Interviewer: What stands out about the site on this target?

Designer: A phenylalanine on a loop, close in sequence to a serine and a glycine. It offers an aromatic ring among polar and charged neighbors. The target is a DUF386 domain-containing protein from Flavobacteriaceae.

Interviewer: The target's sequence is: MVLDTLKNCDTYSKLHHRMEAAFQFLQKEDLQQIDEGTYEIDGKDCFAIVMAYTTKPKESGFSEAHYKYIDIHYTISGSEKVGVATLEKQQPTEVNKEKDYAFYNCKTQDFILPEGSFMVLFPQDIHQTGIQIEGPKSLKKVVVKVNVQ

The starting design, a minibinder, is: QETFKSRLDLAKYLSEVAEKRFEKKGLKVGPFINNEMPDFVIFSMGVRRKDGSVTALPFELDAKPSEITEEDVEEVVEAFEELFEEVEEEEAQ

Folding the sequences together gives this model.
Amino acid sequence: MVLDTLKNCDTYSKLHHRMEAAFQFLQKEDLQQIDEGTYEIDGKDCFAIVMAYTTKPKESGFSEAHYKYIDIHYTISGSEKVGVATLEKQQPTEVNKEKDYAFYNCKTQDFILPEGSFMVLFPQDIHQTGIQIEGPKSLKKVVVKVNVQ
Amino acid sequence: QETFKSRLDLAKYLSEVAEKRFEKKGLKVGPFINNEMPDFVIFSMGVRRKDGSVTALPFELDAKPSEITEEDVEEVVEAFEELFEEVEEEEAQ
């Protein structure tokens, strides 16, 4: 798992051969006004999902991991906590490889992901997003999906 | 049919429907919608029990918010309520 500000993204550009393209998408000048939706960067191998939602209590949600994609979570506006745990011996409560998820009910450590910061989540990074800091707050974010291959 | 422009609007309607249904049982419900899956929506609803524990069950609907109607949300909440009652019955045995 990586947590840093977008200014430092070049430090991580060699983590995957599409990482530079993913960060270039996040550096667009019009990102603040981008509409919700899915945006292709390199077909199905790299794409961005722009979304907005309201944060919720940690206990109302669940944790997940992905098999096929690296996630880059970037907060456009607002703030959330992200709970993270490294996959070791935890058993998933549900697996769907076709839709690229496994769900977990396990302990996680919370990290604040504020506006202008990103988090890189690899397949071993169990995570829960949308956790409130000081009650429910609206946020807008991008998730860039980078195929592990 | 009315559909939703955003996950935010969908989550607001889900909260309204779920809270109304569970209010009669004296239970608080915390609805949640997945944030990371572009092609489908997963509803989850956490129900706090009298002992302070939380039951949260995911329910997948293979549709985007723009393809989901108010009736679809009402059906999901009804399905979750039925599953919650089954869990309560099993724990009472």

What kind of evidence do we have?

Designer: Every structure here is predicted, and every change in binding is a model's assessment of that structure, with nothing measured.

Interviewer: Take N35P, in the binder's first strand. What does the asparagine touch?

Designer: Nothing I can assign, because the starting design has no reliable placement on the target. The replacement is disfavored by the calculation, and the placement stays uncertain. Proline lacks a backbone NH and often suits strands poorly, which may matter here.

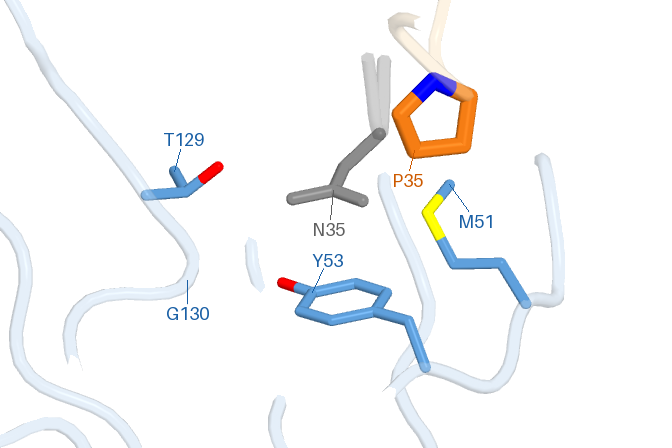
N35P near target M51, Y53, T129 and G130, with the old side chain gray, the new one orange and target residues blue. The close-ups each come from a single predicted structure, whose polar contacts are dashed; the text goes by what most predictions agree on, which may be fewer bonds.

Interviewer: What about P38K, in a binder loop?

Designer: The proline has no known partner. Predicted binding is reduced, and the variant finds no definite position. Lysine adds charge and flexibility, but there are no dependable contacts to explain the result.

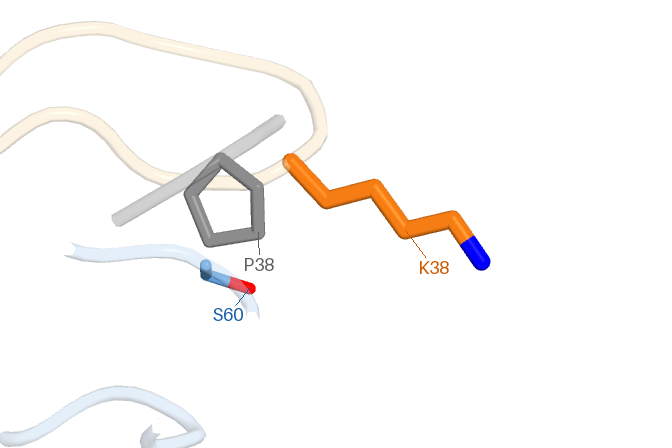
P38K with target S60.

Interviewer: Suppose M37A in the first strand comes with F40I and S44V in the second.

Designer: The old contacts are again unknown. The calculation disfavors the set, which remains unplaced. It trims the methionine and phenylalanine and removes a hydroxyl, and I cannot separate those effects.

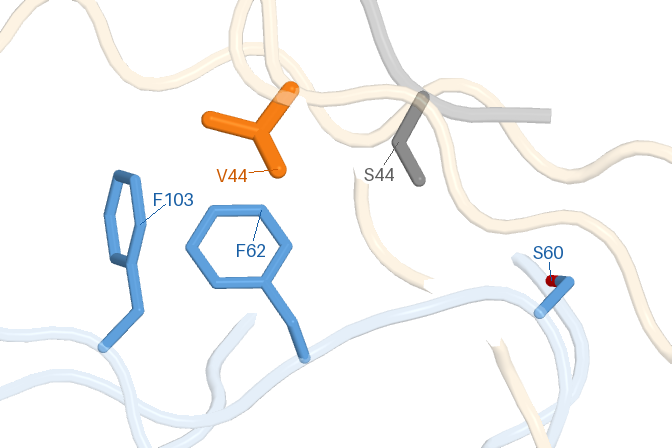
S44V with target S60, F62 and F103.

Interviewer: And N35P combined with loop replacement S6N and strand replacement E36L?

Designer: None of the original residues has an established contact. Predicted binding falls, with no trustworthy pose. The proline is also disfavored alone, so this says little about its companions.

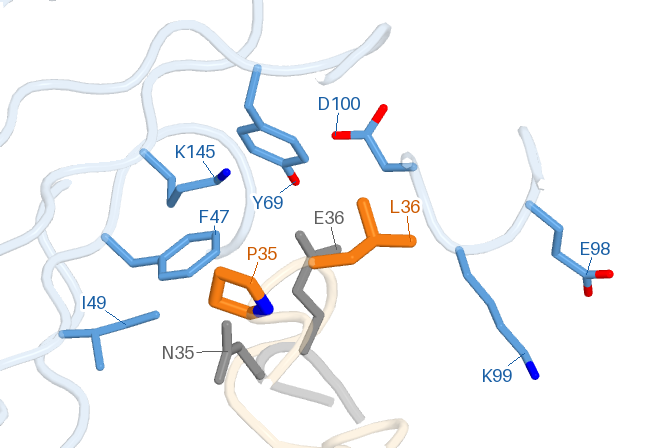
E36L and N35P with target residues including F47, I49, Y69 and K99.

Interviewer: How does L8K fare, in the binder's first helix?

Designer: The leucine's partners are undefined, and the lysine is disfavored by the calculation. The binder still has no settled position. A charge may suit this spot less than a hydrocarbon, though that is only a guess.

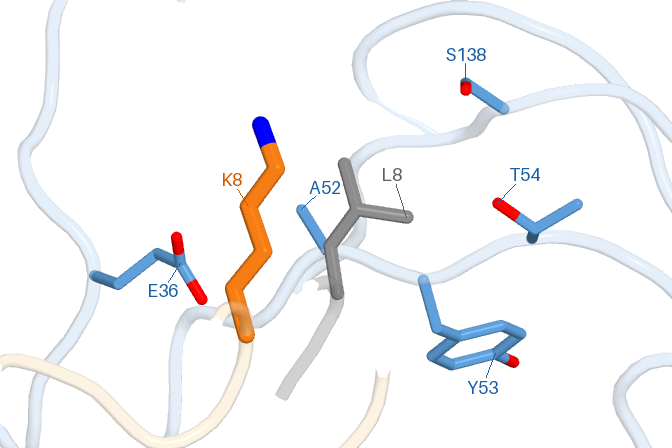
L8K with target E36, A52, Y53 and T54.

Interviewer: Consider G30I and D62K in loops, with N35L in the first strand.

Designer: I have no contacts for the originals. Predicted binding is reduced and the pose is unresolved, leaving the cause open. The starting sequence remains the best design so far.

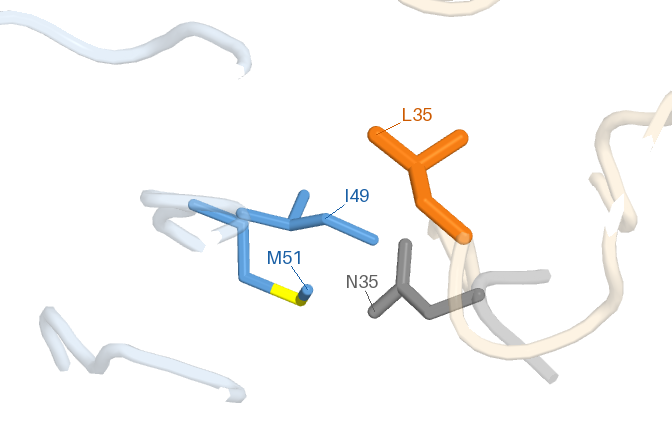
N35L with target I49 and M51.

Interviewer: What happens with N34Q and E36L in the first strand, plus P58I in the third?

Designer: These also begin without known partners. Predicted binding is improved, and the binder now takes a credible position. Its Q34 lies against target F62 and F103 and forms hydrogen bonds with the F62 backbone and with E64. Binder I58 rests on the same rings, while L36 only grazes target I49.

Covering aromatic surface while satisfying nearby polar groups plausibly anchors the binder, though no replacement can take individual credit. All are carried forward.

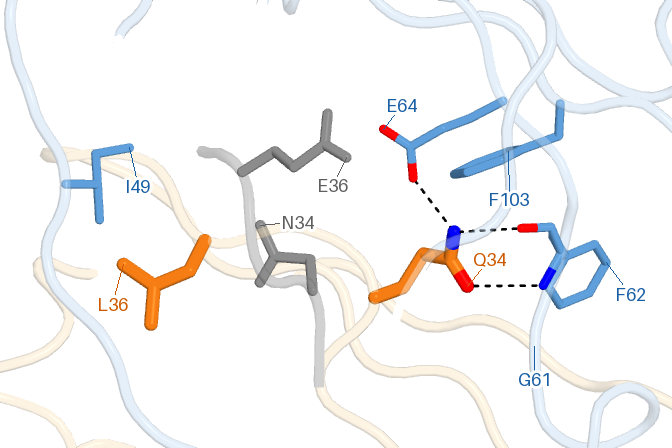
E36L and N34Q with target I49, G61, F62, E64 and F103.

Interviewer: On that background, what about L8I, F32L and I33V?

Designer: The binder's helical L8 sits against target A52 and Y53, with a hydrogen bond between its backbone and that of A52. Loop residue F32 meets target Y53, K56 and G130, and strand residue I33 has no lasting contact. This variant is strongly favored by the calculation and becomes the best design so far.

The pose shifts. I8 now lies against target E36 and M51, V33 reaches target F62, and L32 has no consistent partner. Binder E19 gains a salt bridge to target K56, P31 nestles against that lysine, and G30 forms a backbone-to-backbone hydrogen bond with target S60. Meanwhile Q34 loses its links to target F62 and E64. The reshaped hydrophobic side chains probably allow a better overall seating.

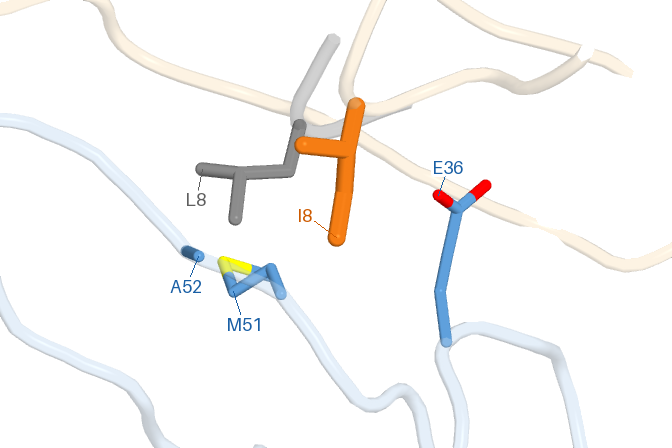
L8I with target E36, M51 and A52.

Interviewer: What if Q34N restores the original asparagine?

Designer: In this pose the glutamine just brushes target M51, A52 and Y53. Shortening it reduces predicted binding sharply. The asparagine skims only M51, and binder V54 loses a backbone hydrogen bond to target N105. Binder I8 gains contact with target G37, and K12 gains a salt bridge to target E36 and a hydrogen bond to the A52 backbone.

These contacts hardly explain so large a drop. Glutamine's extra reach may help maintain the seating, and it stays.

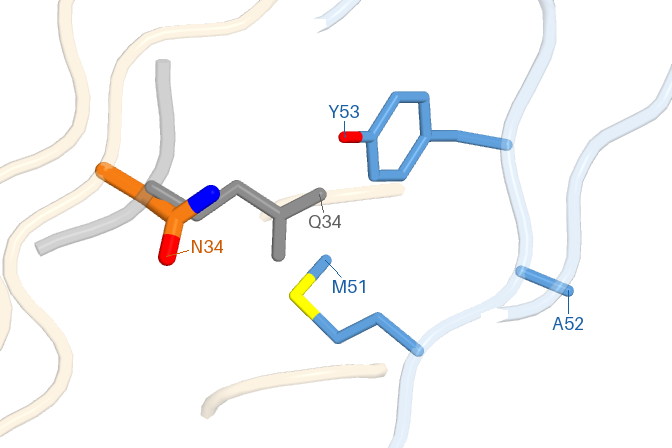
Q34N with target M51, A52 and Y53.

Interviewer: How about P31Q, Q34W and R48Y together?

Designer: Binder P31 leans on target K56 and G130, Q34 has those light contacts, and R48, in the second strand, lies along target E59 and S60. The calculation strongly disfavors the combination, and no dependable pose survives. Losing the proline's rigidity, adding bulk or removing a positive charge near target E59 could each be responsible.

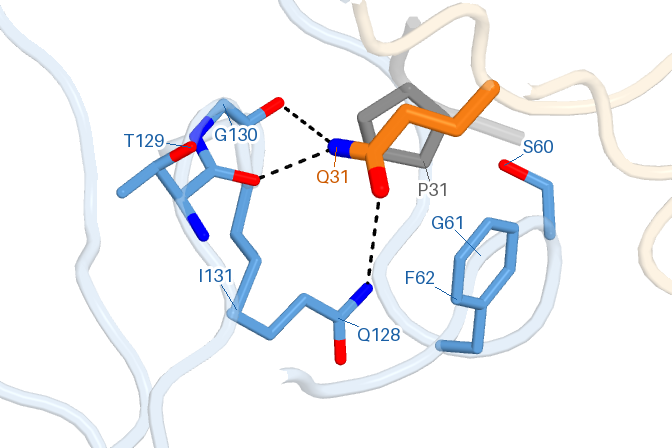
P31Q with target residues including S60, F62, T129 and G130.

Interviewer: And V29M, R48H and E60K?

Designer: The binder's loop residue V29 grazes target K56 and S60, and R48 contacts target E59 and S60. Its E60, in the third strand, lightly meets target N96, K99 and Y101. Predicted binding is greatly reduced, and the placement becomes uncertain. Reversing the charge beside target K99 could cause repulsion, but the other replacements may matter as much.

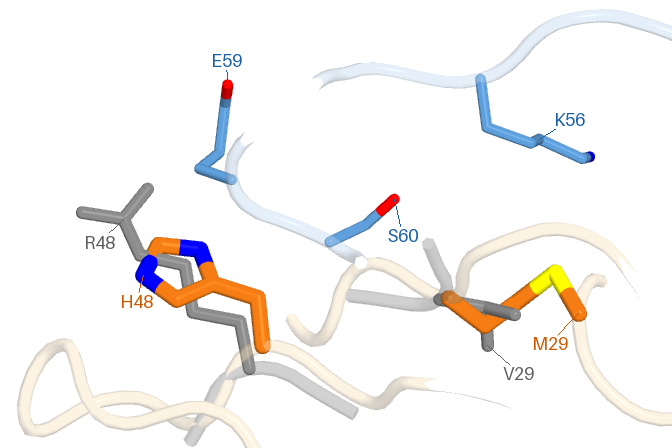
R48H and V29M with target K56, E59 and S60.

Interviewer: What does the model make of E19A, Q34I and G46L?

Designer: Binder E19 makes the salt bridge to target K56, Q34 skims target M51 through Y53, and G46, in the second strand, just reaches target S60 and F62. This set is heavily disfavored by the calculation and has no reliable pose. Alanine cannot form the salt bridge, isoleucine lacks glutamine's amide, and leucine may crowd the target loop. Their shares are unknown.

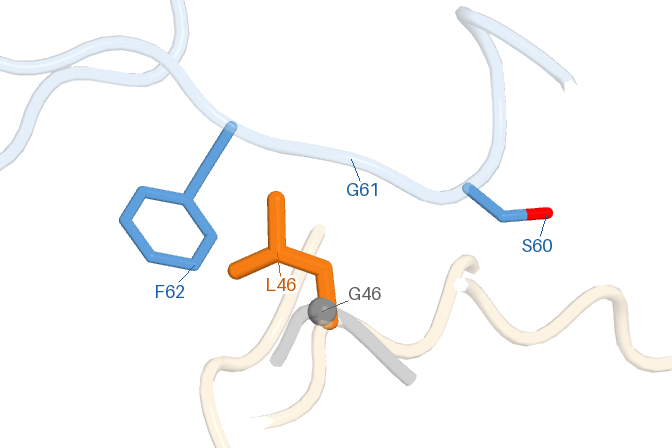
G46L with target S60, G61 and F62.

Interviewer: Suppose P31Q comes with F40E and G46W.

Designer: Binder P31 touches target K56 and G130, F40 rests against target K99, and G46 sits close to the S60 loop. There is a large reduction in predicted binding, and the binder's position is undefined. Glutamate might in principle pair with the lysine, but any benefit is hidden. Tryptophan in place of glycine is a plausible obstruction, though untested alone.

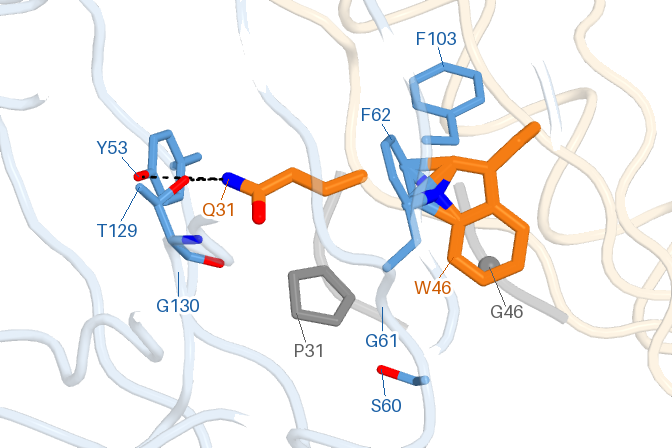
P31Q and G46W with target residues including Y53, S60, F62 and F103.

Interviewer: What about S6E, I8E and N35A?

Designer: Binder S6 has no persistent partner, I8 lies against target E36 and M51, and N35 hydrogen-bonds to target E64. The calculation disfavors this by a wide margin, with no clear placement. The likely liabilities are an acid beside target E36 and the loss of the asparagine's amide. None of it is kept.

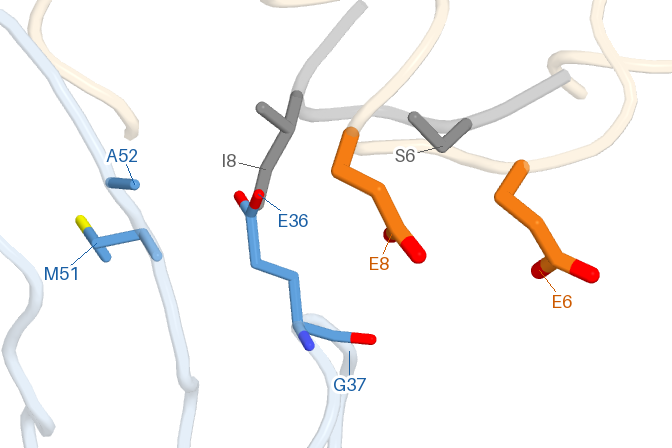
I8E and S6E with target E36, G37, M51 and A52.

Interviewer: And R7V, in the first helix?

Designer: The binder's arginine makes glancing contact with target E36, G37, T38, I49 and V50. Predicted binding is improved, so the valine is kept, although it has no regular target contact itself.

Binder K12 gains a salt bridge to target E36, and binder E60 settles against target Y101. Against that, binder D9 comes near the like-charged target E36, and A56 loses contact with target F103. Removing a long, loosely engaged side chain may let the helix sit better. The K12 bridge also appears with Q34N, so it is no guarantee of a gain.

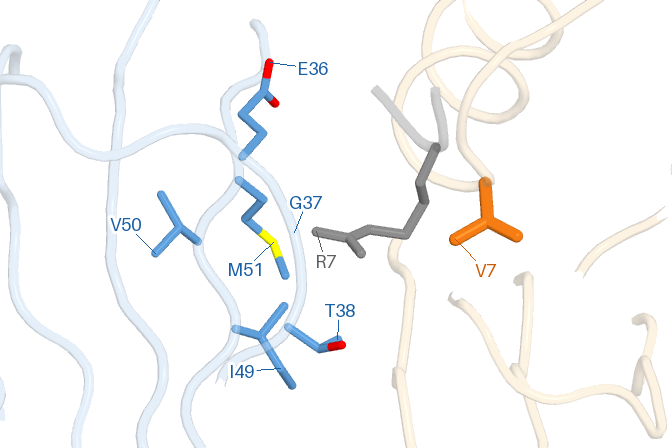
R7V with target E36, G37, T38, I49, V50 and M51.

Interviewer: Which design comes out best overall?

Designer: That one, carrying R7V, L8I, F32L, I33V, N34Q, E36L and P58I. Its predicted binding is far better than the start's, and its interface is modelled with confidence. The sequence is: QETFKSVIDLAKYLSEVAEKRFEKKGLKVGPLVQNLMPDFVIFSMGVRRKDGSVTALIFELDAKPSEITEEDVEEVVEAFEELFEEVEEEEAQ

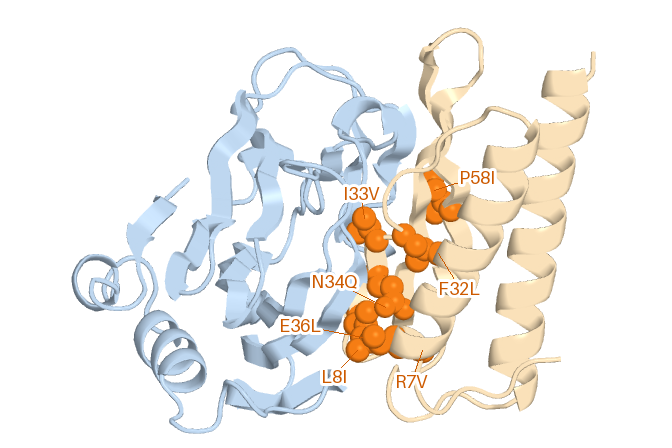
The whole final complex, with the target pale blue, the binder pale orange and side chains that differ from the start as orange spheres.

Interviewer: So what does this target want from a binder?

Designer: The predictions favor broad hydrophobic coverage. Binder I8 meets target M51, L36 meets T38 and I49, and M37 meets F47 and Y69. Target F62 takes the binder's small A56, while F103 takes S44 and I58. Binder F40 and I42 lie along target K99.

They also favor matched polar partners. Binder acids E19, D39 and D62 pair with target K56, K44 and K99 respectively, and binder K12 pairs with target E36. Binder N35 hydrogen-bonds to target E64, and E60 to target N96 and Y101. Around target K56 and S60, the favored design keeps G30, P31 and R48.

The clearest single preferences on the binder are glutamine over asparagine at 34 and valine over arginine at 7, even though neither is a major contact. The predictions suggest avoiding charge at binder position 8, proline at 35, bulk at 46 and a positive charge at 60. Those warnings are tentative, since they come from combined replacements or uncertain poses.